# Side-chain replacements in a nanobody against a DUF4097 protein

The target is a DUF4097 domain-containing protein from an Acidobacteriota bacterium.

Target sequence: MNGPITLTNIHNGHVEISSVGGEVVLNSVSGPLVSVTSTSGKIHYDGDFGTGGDYKLTSHTGDIEAIIPADASFDVIAKSMRGDVQNDFPLQPKKHITFVPEKGRSFVGTAGKAASSVLLRTVSGKIRLKKR

Starting nanobody binder, numbered sequentially along the chain: QVQLVESGGGLVQAGGSLRLSCAASRSWSNIDLMGWYRQAPGKQRELVADIDNDGDTKYADSVKGRFTIARDNAKNTAYLQMNSLKPEDTAVYYCNAESWDSLPDDLWGQGTQVTVSS

Predicted complex (target, then binder):
Amino acid sequence: MNGPITLTNIHNGHVEISSVGGEVVLNSVSGPLVSVTSTSGKIHYDGDFGTGGDYKLTSHTGDIEAIIPADASFDVIAKSMRGDVQNDFPLQPKKHITFVPEKGRSFVGTAGKAASSVLLRTVSGKIRLKKR
Amino acid sequence: QVQLVESGGGLVQAGGSLRLSCAASRSWSNIDLMGWYRQAPGKQRELVADIDNDGDTKYADSVKGRFTIARDNAKNTAYLQMNSLKPEDTAVYYCNAESWDSLPDDLWGQGTQVTVSS
């Protein structure tokens, strides 16, 4: 799928998107499952990672940007194999994760009460987890 | 447990060539990116070259045109051909492999010394 995809105001949704080159924009999207897989398009998420759900934003070459309220509650694993990562949240380490990233291209930890599970990954793109 | 084994380092005169190999002890099908980093004494470890499972490559500017990375998925092996070597290429070269199955960690070899004499 090569055209842009925009979803807005979906709550308690099961969202699964596969894209090739078009940008994927999620505004105020939450649910037990939000999964986006892109080959090269940017993934932009502007929401709260709410409802105790599973959020997976995955690309090969595309950038991933998530803009989240400062009081959001989630566990996150984020890694770019080639690109830079940026995290605005003060993450608490998980006790059963003892490794320190050597290349600085990942961040792992808990914001707030760890209500939702978040996976952000790309091979070549940048990952930005920003406060709204 | 996957291990990375490097070979091919050594001492070479400036202008010479070396070929580094990095073999995985298990199936390579779960390795999404692999390549080489190098570290000279007193310097930070830096990327030299990498190659993903689609064959897309990235090179440090300092080695473009002189080094070539290639990947043989059937043999679980990656190769770094280093031509036109310079004394500035002297470093320990580390093989690195990354897999989504091993998040957040990646795999490192023990390193092989490359020394380029003037």
């Amino acid at each position: 799928m090569n055209g842009p995809i925009t979803l807005t105001n979906i709550h308690n949704g099961h969202v699964e998107i596969s894209s090739v080159g078009g940008e994927v924009v999620l505004n105020s999207v939450s649910g037990p499952l939000v999964s986006v897989t892109s080959t090269s398009g940017k993934i932009h998420y502007d929401g709260d990672f709410g409802t105790g759900g599973d959020y997976k934003l995955t690309s090969h070459t595309g950038d991933i940007e998530a803009i989240i309220p400062a009081d959001a509650s989630f566990d996150v694993i984020a890694k770019s194999m080639r690109g830079d990562v940026q995290n605005d949240f003060p993450l608490q380490p998980k006790k059963h994760i003892t490794f320190v990233p050597e290349k600085g291209r990942s961040f792992v930890g808990t914001a707030g009460k760890a209500a939702s599970s978040v996976l952000l990954r790309t091979v070549s793109g940048k990952i930005r987890l920003k406060k709204r | 447990q996957v291990q990375l084994v490097e070979s091919g380092g050594g001492l070479v005169q400036a202008g010479g060539s070396l070929r580094l190999s990095c073999a995985a002890s298990r199936s390579w099908s779960n390795i999404d990116l692999m390549g080489w980093y190098r570290q000279a004494p007193g310097k930070q470890r830096e990327l030299v070259a990498d190659i993903d499972n689609d064959g897309d490559t990235k090179y440090a500017d300092s080695v473009k045109g002189r080094f070539t990375i290639a990947r043989d998925n059937a043999k679980n092996t990656a190769y770094l051909q280093m031509n036109s070597l310079k004394p500035e290429d002297t470093a320990v070269y580390y093989c690195n492999a990354e897999s989504w199955d091993s998040l957040p960690d990646d795999l490192w070899g023990q390193g092989t010394q490359v020394t380029v004499s003037s």

All structures and binding changes described here are computational predictions, not measurements.

## W100G

Binder W100, in CDR3, lies against target K79, M81, R121, T122 and V123. Changing it to glycine is predicted to decrease affinity sharply. The mutant has no reliable pose, but removing the side chain presumably leaves this patch uncovered. The starting design remains the template, the best design so far, on which each mutant is built and against which it is compared.

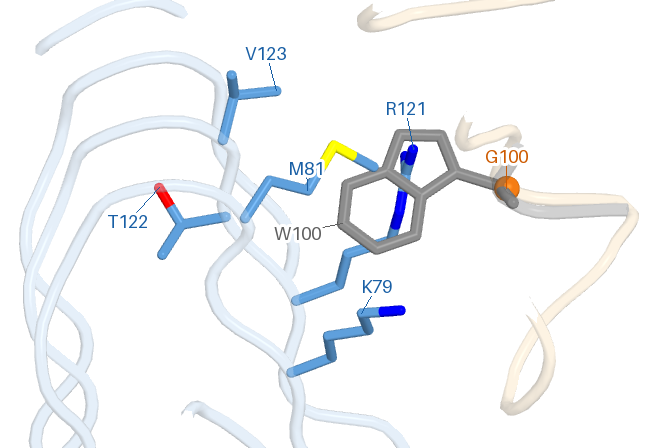
W100G, with the old side chain in gray, the new residue in orange, and target K79, M81, R121, T122 and V123 in blue. Throughout, dashed lines are the polar contacts of just the one model drawn; the text counts only contacts that most of the models share.

## D106Y

Binder D106, also in CDR3, forms a salt bridge with target K103. The tyrosine variant shows reduced predicted binding and is set aside. It cannot be placed with confidence either, though losing a negative charge beside lysine is a plausible cost.

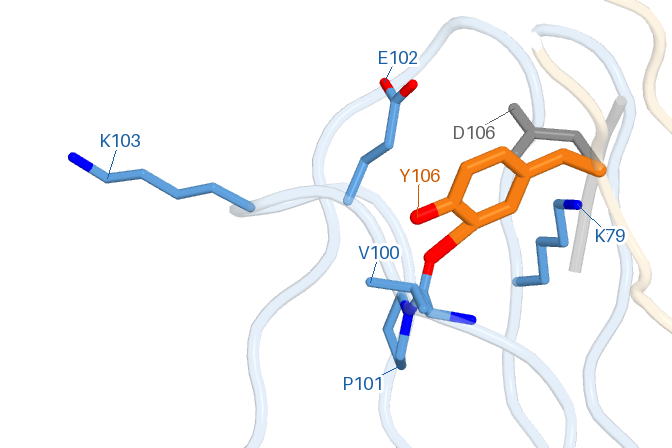
D106Y, with target K79 and V100 through K103.

## D52N

In CDR2, binder D52 pairs with the positive charge of target R82. Asparagine here is expected to lower affinity, so the template stands. N52 only grazes R82, and although binder R45 gains contact with target P101, binder W100 loses target V123. In this template, a neutral amide seems a poor substitute for the salt bridge.

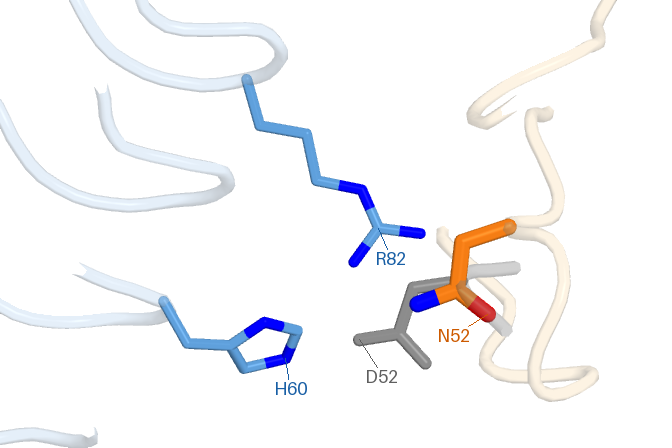
D52N, with target H60 and R82.

## W100L

Leucine replaces the binder tryptophan that covers target K79, M81 and R121 through V123. The change increases predicted affinity, and this mutant becomes the template.

L100 gives up K79, keeps the other contacts and adds a backbone hydrogen bond to R121. Binder L103 now reaches target R121, and binder P104 reaches target I77. A smaller hydrophobic side chain may let the loop settle closer while still covering the patch.

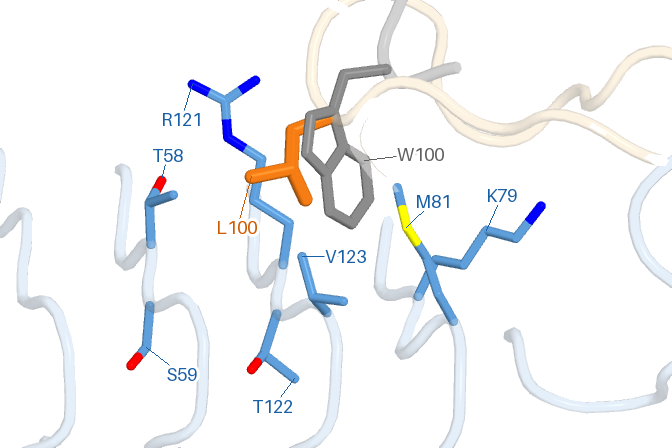
W100L, with target T58, S59, K79, M81 and R121 through V123.

## D106S

In the W100L template, binder D106 only brushes target K79 and K103. Its serine variant shows weaker modelled binding and is dropped. S106 retains faint contact with K79. Binder D105 gains a salt bridge to target R121, but the new contacts of binder L103 and P104 disappear. Aspartate may attract the nearby lysines even without pairing closely.

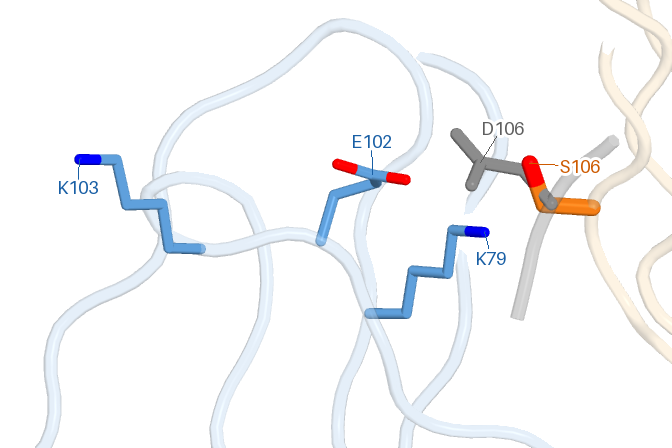
D106S, with target K79, E102 and K103.

## S99M

Binder S99, in CDR3, makes marginal contact with target M81. Methionine at this position is expected to lower affinity, and serine stays. Binder M99 and S102 form backbone hydrogen bonds to target R121, while L100 loses its own. The bulkier residue apparently rearranges the loop without adding useful packing.

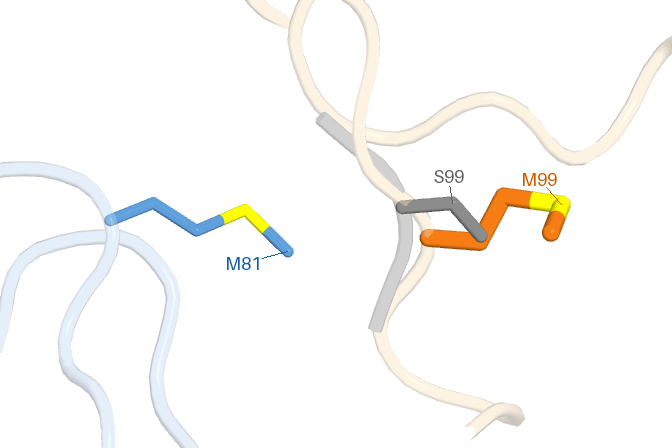
S99M, with target M81.

## E98D

Binder E98, in CDR3, forms salt bridges with target K79 and K103 and rests against M81. Shortening it to aspartate increases predicted affinity, so the template now carries W100L and E98D. D98 has the same partners, so the contacts alone do not explain the gain. A shorter, less flexible side chain may hold the charge in place at less cost.

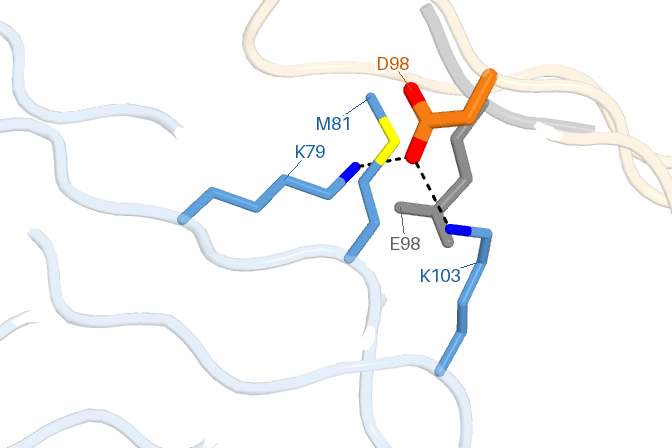
E98D, with target K79, M81 and K103.

## L100N

In this template, binder L100 contacts target T58, M81, R121, T122 and V123, with a backbone hydrogen bond to R121. The asparagine variant shows greatly reduced predicted binding and is discarded.

N100 touches only R121, to which it hydrogen-bonds. New salt bridges, from binder D32 to target R121 and binder D106 to target K79, do not compensate. Asparagine is close to leucine in size but polar, so together with glycine and tryptophan it suggests that this patch needs hydrophobic cover.

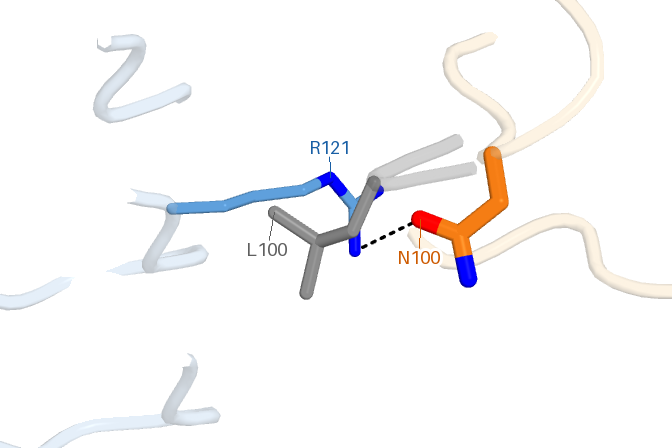
L100N, with target R121 and the old binder superimposed on the new pose.

## D50E

Binder D50, in CDR2, makes a salt bridge with target R82. Lengthening it to glutamate is expected to lower affinity severely, and the template is unchanged. No dependable pose emerges. Since the charge is preserved, the likely problem is that the extra methylene misplaces the carboxylate or crowds its neighbors.

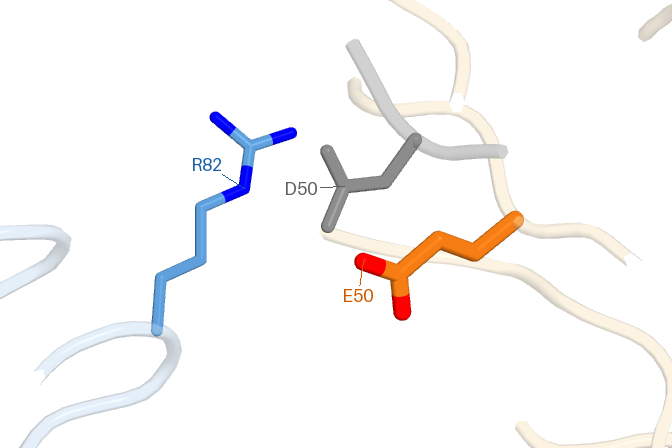
D50E, with target R82.

## K58R

Binder K58, in CDR2, sits at the edge of contact with target R82. Changing it to arginine increases predicted affinity, and K58R joins the template.

R58 lies against R82 and hydrogen-bonds to the backbone of target E102. Binder N96 regains a hydrogen bond to target K103, while binder L103 leaves target R121. Neighboring positive charges normally repel, but flat guanidinium groups can stack, and the nearby binder aspartates may offset the repulsion.

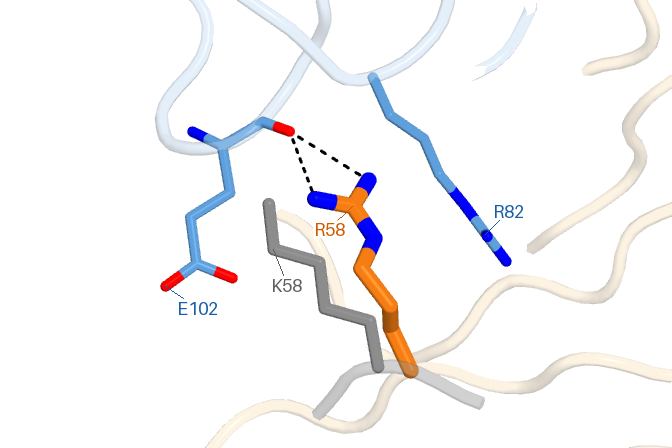
K58R, with target R82 and E102.

## L103R

Binder L103, in CDR3, now rests on target I77. The arginine variant shows reduced predicted binding and is not kept. R103 leaves I77 and merely skims target R121. Binder D98 and D106 gain salt bridges, but the hydrogen bonds from binder R58 and N96 are lost, as is binder L47's contact with target E102. Trading a hydrophobic contact for positive charge near a basic surface probably unsettles the fit.

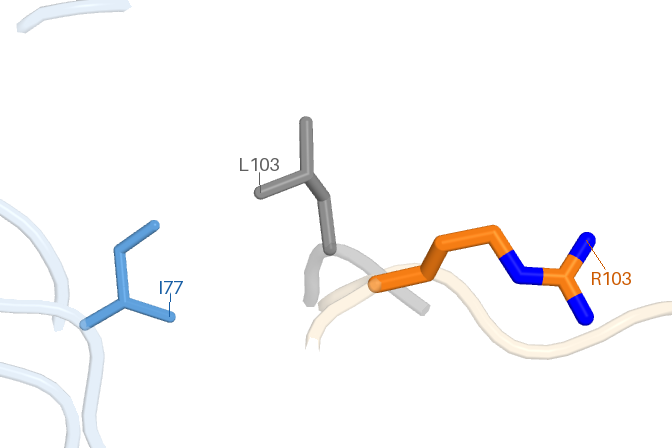
L103R, with target I77.

## D52T

In the current template, binder D52 touches and hydrogen-bonds to target H60. Threonine here is expected to leave affinity about the same, so the template keeps aspartate.

T52 makes only slight contact with target R82 and V123. Binder L103 gains target K79 and R121, while binder N96 loses its hydrogen bond. D52 no longer bridges to R82 in this template, which may explain why losing its charge matters less than in D52N, although the replacements also differ in shape.

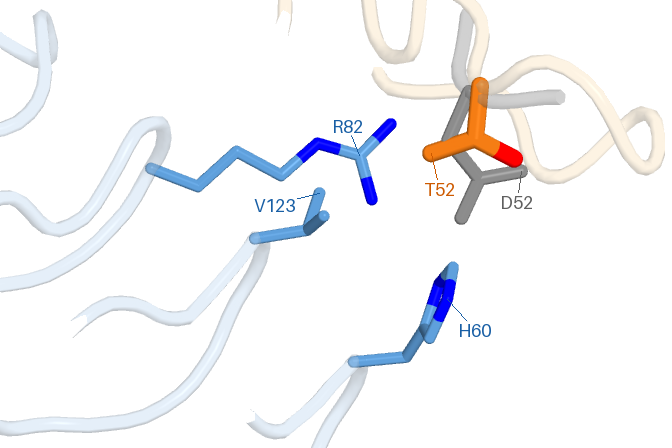
D52T, with target H60, R82 and V123.

## N96S

Binder N96, in CDR3, hydrogen-bonds to target K103. The change to serine decreases predicted affinity and is not carried forward. S96 still touches K103 but is probably too short to keep the bond. Binder residues 98 to 100 gain contacts with target R121 or T58, while binder D32 loses target M81, and binder Y37 and R45 lose target V100.

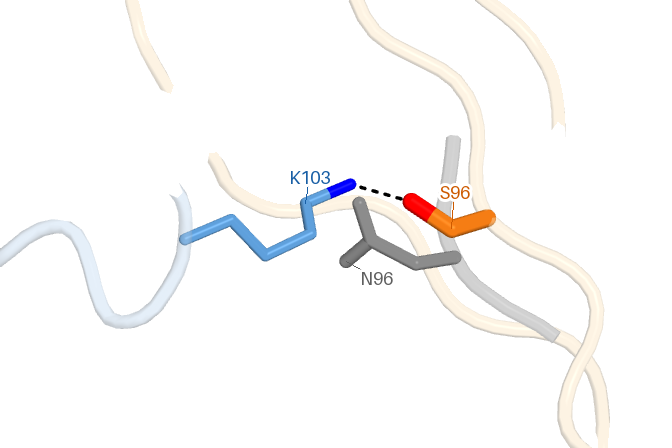
N96S, with target K103.

## D106S in the K58R template

Serine again replaces binder D106, which in this template forms a salt bridge with target K103. The variant shows reduced predicted binding, so aspartate stays. S106 is only loosely in touch with target K79 and K103, and binder framework residues Y37, R45 and L47 lose contacts with target V100 or E102. Both serine and tyrosine remove the negative charge, which suggests that charge is what matters here.

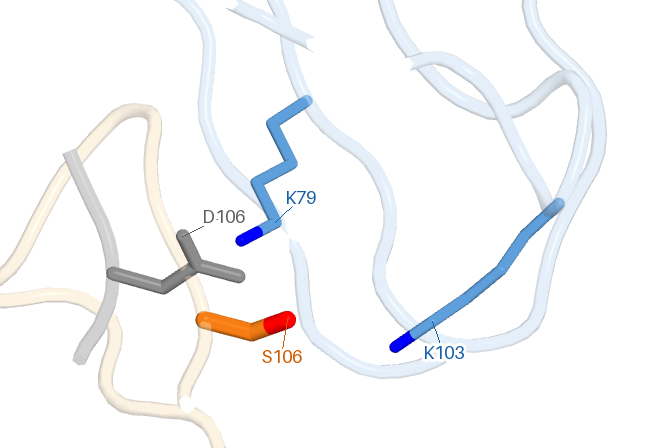
D106S, with target K79 and K103.

## D98W

Binder D98 now pairs with target K79 and lies against M81. Tryptophan in its place is expected to lower affinity greatly, and the template is retained.

W98 contacts target K79, M81, T122 and V123, but the pose shifts. Binder D106 picks up a salt bridge to K79, while binder D32, Y37 and R45 lose their contacts with target M81, K103 and V100, respectively. The bulky, uncharged ring probably displaces the binder from a site suited to a small acid.

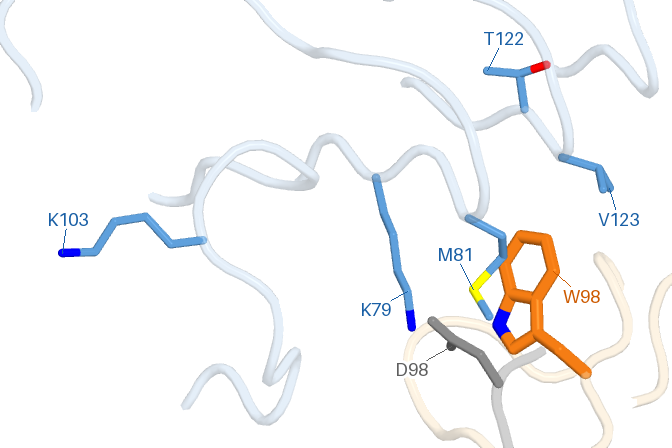
D98W, with target K79, M81, K103, T122 and V123.

## The final design

The best design combines K58R, E98D and W100L. Its predicted binding is far better than that of the starting nanobody, and its modelled interface is moderately confident.

Final sequence: QVQLVESGGGLVQAGGSLRLSCAASRSWSNIDLMGWYRQAPGKQRELVADIDNDGDTRYADSVKGRFTIARDNAKNTAYLQMNSLKPEDTAVYYCNADSLDSLPDDLWGQGTQVTVSS

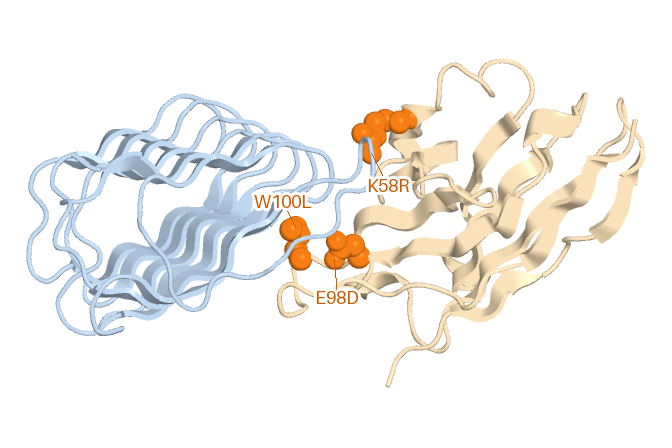
The final complex, with the target in pale blue, the binder in pale orange and the changed side chains as orange spheres.

## What this target wants from a binder

The predictions favor short acidic side chains facing the target's basic residues: binder D50 at target R82, D98 at K79 and D106 at K103. Binder D56 also pairs with R82, though it was never varied. Length appears to matter alongside charge, since aspartate outperforms glutamate at both 50 and 98.

They also favor a medium-sized hydrophobic residue at binder position 100, covering target M81 and R121 through V123, and leucine over arginine at binder 103, beside target I77. Hydrogen bonds from binder N96 to target K103 and from binder R58 to the backbone of target E102 appear to support the fit. Binder position 52 tolerates threonine in the final template, without a predicted gain.

The replacements to avoid, on these predictions, are glycine or asparagine at binder 100, added bulk at 98 or 99, glutamate at 50, serine at 96 and loss of the negative charge at 106.